# A three-helix minibinder at the surface of dephospho-CoA kinase

The starting design was a 64-residue minibinder that set three helices against dephospho-CoA kinase from Armatimonadota, the enzyme that catalyzes the last step of coenzyme A synthesis.

Target sequence: MMVVGLTGGLATGKSLVAEAFRRRGAAVLSADQIAREITAAGSPAVRRIAEELGEEFVRPDGSLDRSAVGEYVFRNEDARKRLEAIVHPPVLERLQQEIERYRNLPGGPEVLVVEVPLLYEVGIADWFDKVVVVAAPEEVQVARVMARDRVSEEEARRRVRAQMPLALKVQRADAVIRNEGTPEELEEAVERTLESLTRGGGESAARASRADKCAGACT

Starting binder sequence: SSLSAYLFAYIMFNLLGSEEGANDFLKFLEKERKKAEDDGDDEMVKFIDFAMSMISEGLDSLSQ

Predicted starting complex, target first:
Amino acid sequence: MMVVGLTGGLATGKSLVAEAFRRRGAAVLSADQIAREITAAGSPAVRRIAEELGEEFVRPDGSLDRSAVGEYVFRNEDARKRLEAIVHPPVLERLQQEIERYRNLPGGPEVLVVEVPLLYEVGIADWFDKVVVVAAPEEVQVARVMARDRVSEEEARRRVRAQMPLALKVQRADAVIRNEGTPEELEEAVERTLESLTRGGGESAARASRADKCAGACT
Amino acid sequence: SSLSAYLFAYIMFNLLGSEEGANDFLKFLEKERKKAEDDGDDEMVKFIDFAMSMISEGLDSLSQ
């Protein structure tokens, strides 16, 4: 089984590409979905947030005052570090467990796609056998952000440019899917990329040097 | 640094648990960005810009 990291830039259409891979027989994991599950109401993580950050963040009905928590940790670096220590390890553990479950699944998928926003920014590209970057022209990204977020062109461009330049991600990627044409063109690009990933699995020497990565799969 | 902004925004986005919660927090960050600009705190402006970009990207995954 090949483990593929899927990333891109703001509003490049990563979720559309992930679904196109799924329709073609790939399994798909979302790091964001795992994080939402770990931080769901009533979870061990939410209880620890109340205990370690403060009981004053718990409403009379037992729910967290999420905006008050957010404002507090924004202003308090020590509280941010505590929140990270509560949430990040369980998210990583669950992700590793899911990858291992797929690896051991009888008749399991040839490709597992893991959707990771900011994969390069957090420096985890070496967790994956291959990295696929979803790209779009900056003008397309800006227009999509403006429409979805209802912000000015200036603000949309600022958000697009706040991340690592998409061109650098494209240079580092093992494959690039360009979401700048028709839906049919995107589907064709995903199909070609999936065929290339399943055909190009002969790089066994590099695989041994990466055996301890997330998912444990190598090039 | 950018890793600190990533982890803050990633956690907050998922902890907020909704598009409405994420949009409300973006409004909070817009106000804080204005204050940081007025104070000439360029590093805080960059931190907020990266955090807002992260939360915007997370909205794509919730709007499905």

In helix 1, binder L7, F8 and I11 lay against the target surface formed by V73, F74, R80, L83 and E84. Helices 2 and 3 surrounded target F74 with hydrophobic side chains. Farther along helix 3, binder E57 and D60 formed salt bridges with target K14 and R148, respectively.

All structures and effects on binding described here came from computation, not from experiment. Each mutant was compared with the reference, the best design up to that point, and all mutations were in the binder.

## Helix 1 and the facing positions of helix 3

Y6→L/F50→Y was predicted to be neutral, and the starting design remained the reference. Leucine at position 6 kept the contact with target L118 and exchanged V122 for E121, while binder Y50 reached target A162 as well as Q163. A smaller hydrophobic side chain at position 6 thus seemed tolerable in this pairing.

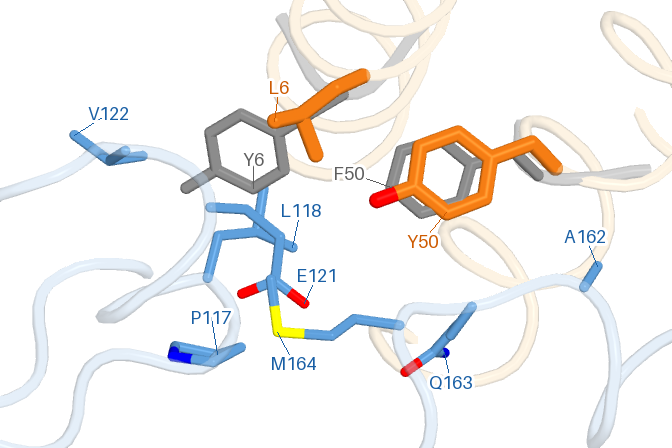
Y6→L/F50→Y near target L118, E121, V122, A162 and Q163, with old side chains in gray, new ones in orange and target residues in blue. Dashes in these pictures mark polar contacts in a single prediction; the text goes by what most predictions agree on, which may be fewer bonds.

Y10→F/F50→M was predicted to strengthen binding and became the reference. Binder Y10 had only grazed target A31, D32, A35 and V91, whereas phenylalanine settled against them and L118. Removing the hydroxyl may have suited this largely nonpolar patch, and nearby binder N14 gained hydrogen bonds to target D32 and R36. Methionine at position 50 gave up the contact with target Q163. Because the mutations came together, neither could be credited alone.

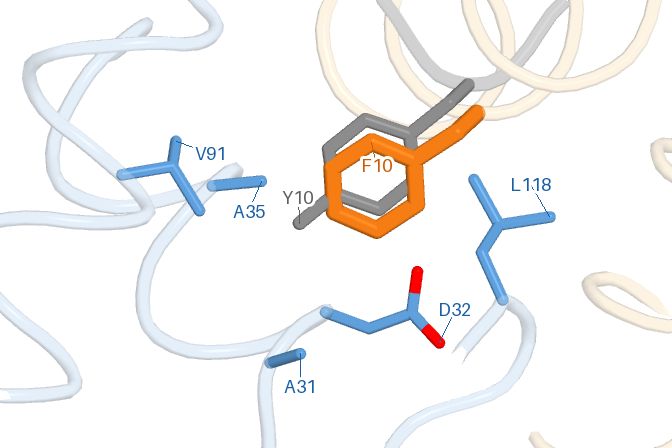
Y10→F beside target A31, D32, A35, V91 and L118.

The predicted effect of N14→L was negative, so asparagine was retained. It had made hydrogen bonds to target D32 and R36 and a backbone hydrogen bond with T39. Leucine is similar in size, but its side chain cannot form hydrogen bonds. The binder shifted, leaving its L14 only loosely near target R66 and G70, and helix 1 lost contacts with target H88, L118 and V122. The asparagine probably helped hold the helix in register.

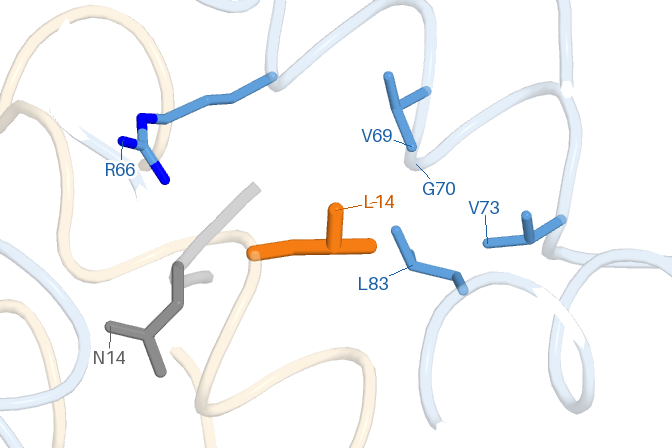
N14→L near target R66, V69, G70, V73 and L83, with the old binder superimposed on the new pose.

I48→M left predicted binding essentially unchanged and was not kept. Either side chain rested against target F74, suggesting that this ring could accept a branched or a flexible hydrophobic neighbor. Binder F47 lost its contact with the ring, while binder S56 regained a backbone hydrogen bond with target R148.

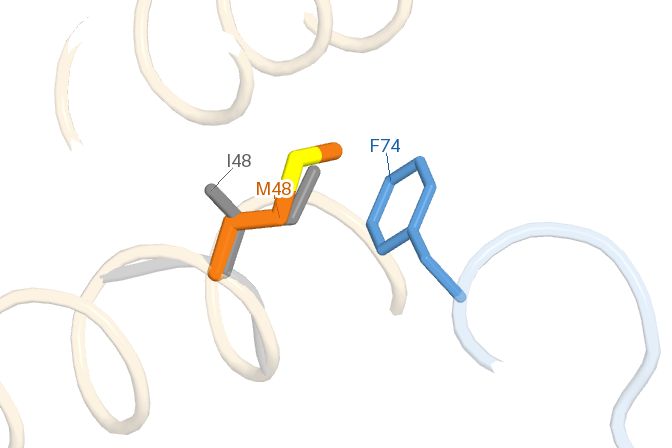
I48→M beside target F74.

The Y6→M/M12→Y/R33→K mutant was predicted to bind more weakly and was set aside. Binder Y6 had touched target L118, E121 and Q163 and formed a hydrogen bond to the M164 backbone; methionine kept only E121. Binder Y12 still met target G70, and binder K33 gained a salt bridge with target E155 while remaining near the positive R158. Reduced packing at position 6 was a plausible cause, although it was not isolated.

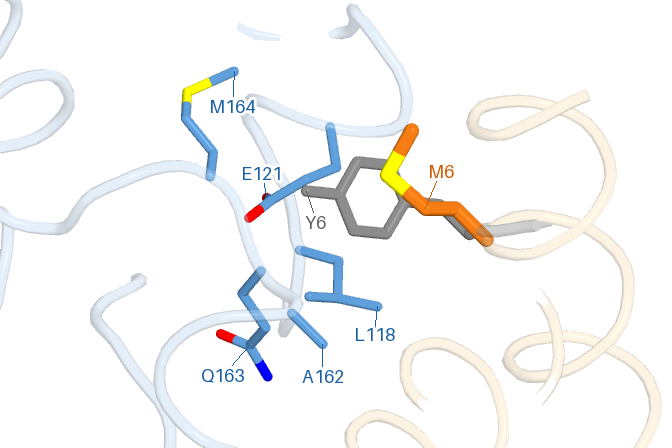
Y6→M near target L118, E121, A162, Q163 and M164.

M50→E was predicted to be beneficial and was carried forward. Methionine had scarcely reached target A162, whereas glutamate lay against it, and binder Y6 gained a hydrogen bond to that alanine's backbone. The glutamate formed no salt bridge, so a better local fit was a likelier explanation than charge pairing.

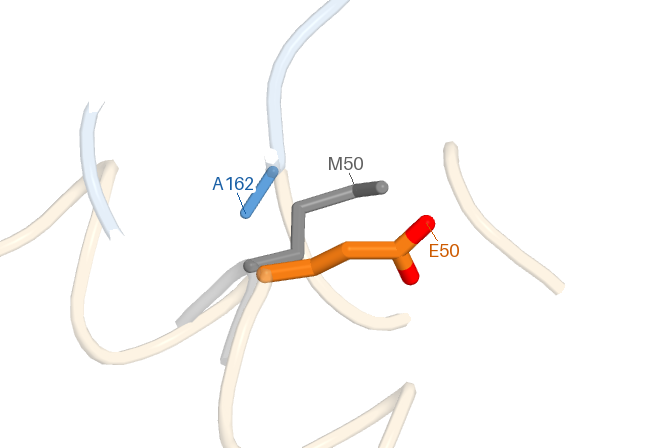
M50→E beside target A162.

## Helix 2 and the adjoining face of helix 1

For L26→M, the predicted effect was neutral, and leucine stayed. Both side chains made only glancing contact with target R159, as expected at the edge of an interface. Binder E30 gained a salt bridge with that arginine, while binder D60 lost a hydrogen bond to the backbone of target A11.

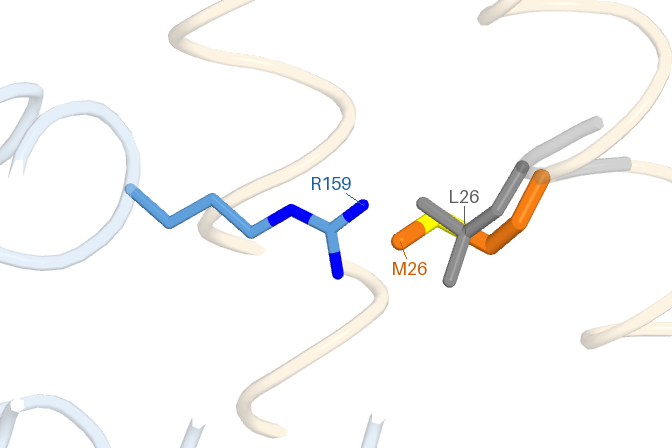
L26→M near target R159.

M12→F/E30→R/R33→H was predicted to weaken binding greatly and was rejected. Binder F12 added target V69 to the existing G70 contact. Binder R30 replaced a repulsion from target E155 with a salt bridge, but approached the positive R159, and binder H33 largely withdrew from target R158. Binder F10 also lost target V91. These mixed changes did not explain so large an effect, though they showed that a new salt bridge need not improve a design.

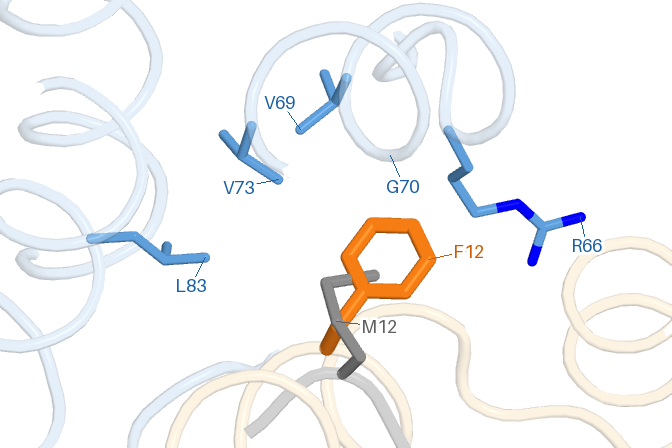
M12→F near target R66, V69, G70, V73 and L83.

L15→F/F28→P had a strongly negative predicted effect, and the reference stood. Binder F15 kept target T39 and R66 and added I49, L64 and L83. At position 28, however, proline abandoned the contacts that phenylalanine had made with target E71, F74 and R75. Proline also lacks the amide hydrogen needed within a helix, which made it the more likely source of the loss.

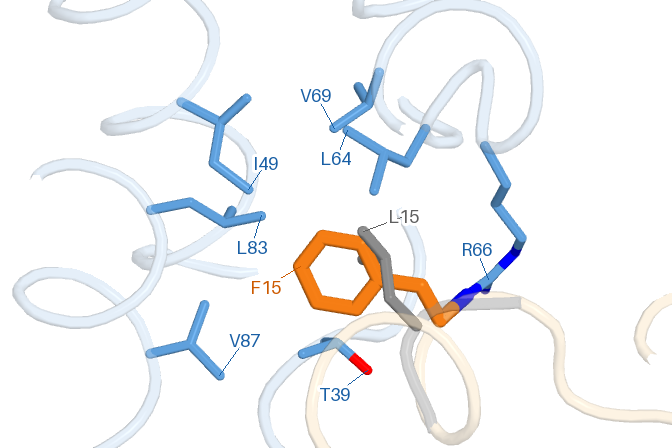
L15→F among target T39, I49, L64, R66 and L83.

F10→Y/G21→A/M44→Q was predicted to be deleterious and was dropped. The restored tyrosine formed a hydrogen bond to the backbone of target A31 but no longer lay against V91, and binder N14 lost its hold on target D32. Position 21 had no persistent target contact in either form. The polar glutamine at position 44 only brushed target F74, where methionine had fitted closely. The mutation at either 10 or 44 could have been responsible.

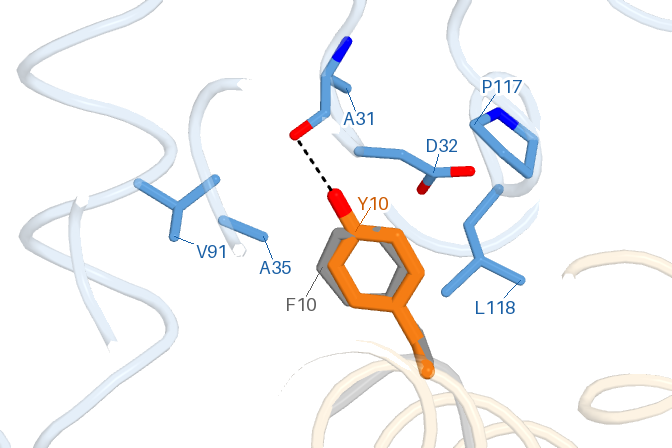
F10→Y beside target A31, D32, A35, V91 and L118.

The Y6→F/A9→G/E30→Q mutant was predicted to bind more tightly and became the reference. Binder F6 gave up the tyrosine's hydrogen bonds to the target backbone at A162 and M164, but its ring lay against target L118, E121, A162 and Q163. Neither residue at position 9 engaged the target consistently. Glutamine at position 30 removed a negative charge near target E155. Relief of that repulsion may have helped, but the individual contributions were not separated.

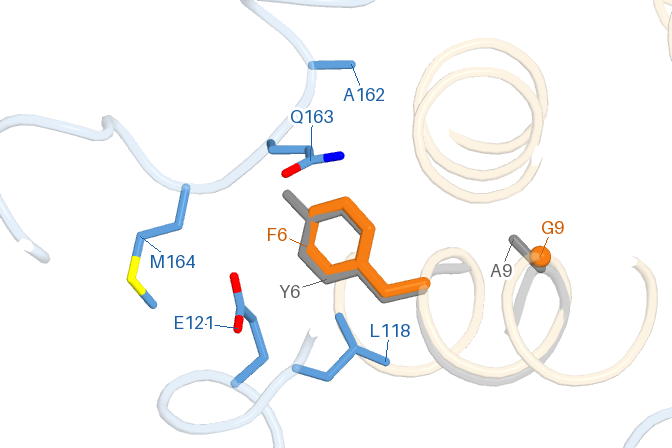
Y6→F/A9→G with target L118, E121, A162, Q163 and M164.

## Hydrophobic patches and their charged borders

The predicted effect of L7→D/Q30→L/E32→D was negative, and none of the mutations was kept. Binder L7 had rested against target E84 and H88. Aspartate preserved the histidine contact but placed a negative charge beside the glutamate, a probable penalty. Binder L30 remained peripheral, and binder D32 maintained both the contact with target F74 and the salt bridge with R75.

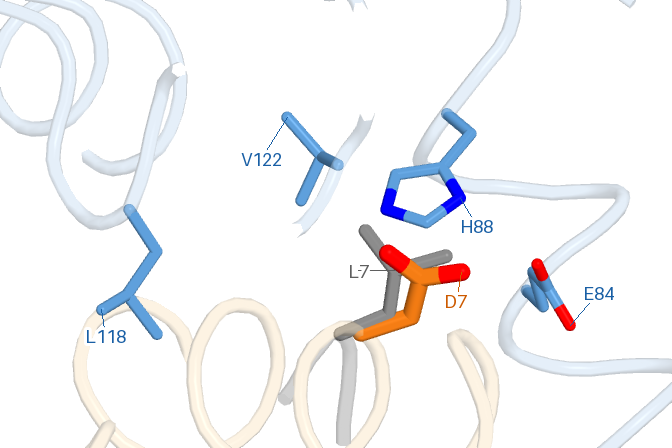
L7→D near target E84, H88, L118 and V122.

L15→F/M52→W was predicted to bind about as tightly as the reference, which it did not replace. Binder F15 gained target I49, L64 and V69 but lost L83. Binder W52 leaned on target R159, which methionine had hardly touched, while binder S53 lost its hydrogen bond to that residue's backbone. The tolerance of phenylalanine here supported the inference that proline had caused the earlier loss with L15→F/F28→P.

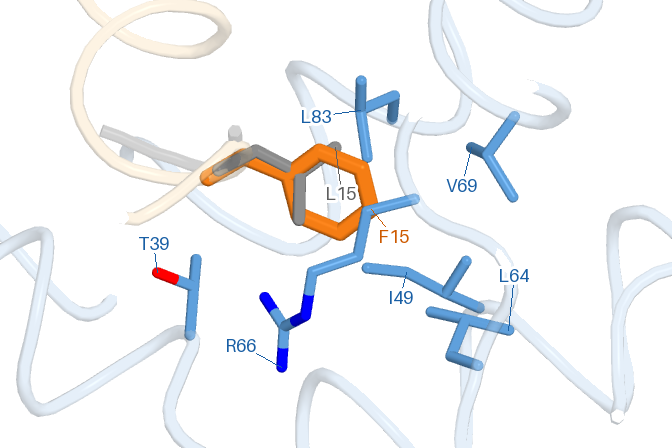
L15→F among target T39, I49, L64, R66, V69 and L83.

L15→D/L16→N/E57→A was predicted to be highly deleterious and was discarded. Binder D15 formed a salt bridge with target R66 but surrendered the leucine's contacts with T39 and L83, and binder N16 drew away from the same arginine. Alanine at position 57 could make neither the salt bridge with target K14 nor the hydrogen bond to Q163. The new charge pair apparently could not offset losses at separate parts of the interface.

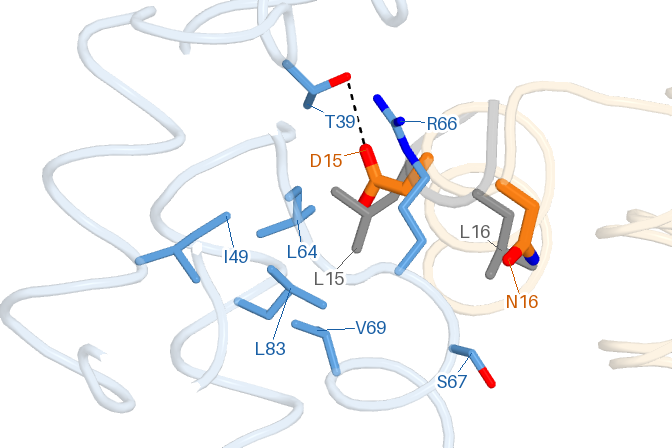
L15→D/L16→N near target T39, R66, S67 and L83.

F8→E/L16→A was predicted to weaken binding sharply, leaving the reference in place. Binder F8 had nestled against target V73, F74 and R80. Glutamate retained only R80 and lay near the like charge of target E84. Binder A16 scarcely reached target R66, and binder L15 also lost its packing there. Replacing an aromatic ring with a charge on a hydrophobic surface probably mattered, though the shortened side chain at position 16 may have contributed.

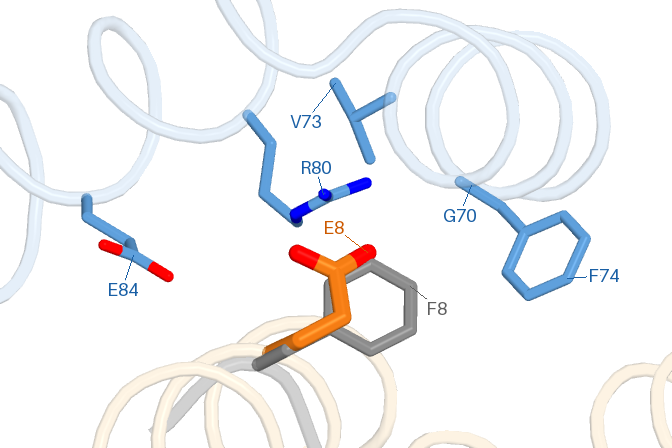
F8→E beside target V73, F74, R80 and E84.

F6→W/F28→W/E50→R had no appreciable predicted effect and was not adopted. Binder W6 reached target M164 and formed a hydrogen bond to the A162 backbone, while binder W28 kept target E71, F74 and R75. Both sites appeared to have room for a larger ring. Binder R50 still touched target A162 despite the charge reversal, consistent with fit mattering more than charge there.

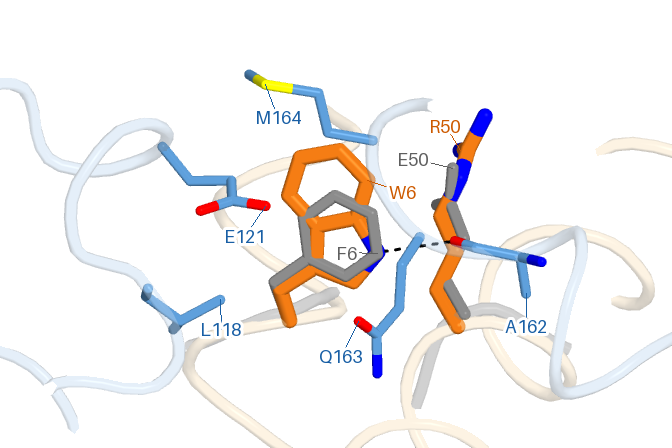
F6→W/E50→R near target L118, E121, A162, Q163 and M164.

## The interface as a whole

The best design was the reference established by Y6→F/A9→G/E30→Q. It differed from the start by Y6→F/A9→G/Y10→F/E30→Q/F50→E and was predicted to bind far more tightly, with a confidently modelled interface.

Final binder sequence: SSLSAFLFGFIMFNLLGSEEGANDFLKFLQKERKKAEDDGDDEMVKFIDEAMSMISEGLDSLSQ

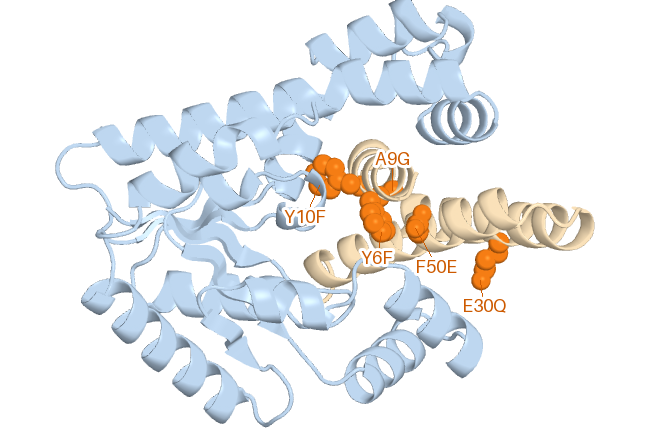
The final complex, with the target in pale blue, the binder in pale orange and side chains that differ from the start as orange spheres.

Along helix 1, the predictions favored a hydrophobic face with a polar anchor. This meant an aromatic ring at position 6 against target L118, leucine at 7 beside target E84 and H88, phenylalanine at 8 against target V73 and F74, and phenylalanine at 10 against target A31 and A35. Asparagine at 14 supplied hydrogen bonds to target D32 and R36, and sizeable nonpolar residues at 15 and 16 met target R66.

In helices 2 and 3, the favored designs enclosed target F74 with an aromatic residue at 28 and hydrophobic residues at 29, 44, 47 and 48. The best combination had uncharged glutamine at 30, glutamate rather than methionine at 50, and the original acidic residues at 57 and 60 paired with target K14 and R148.

The predictions disfavored leucine at 14 and mutants carrying acidic residues at 7, 8 or 15, proline at 28, or alanine at 57. Except at position 14, these warnings rested on combined mutations. Extra bulk at 6, 15, 28 or 52 was tolerated in the combinations tried but brought no predicted gain.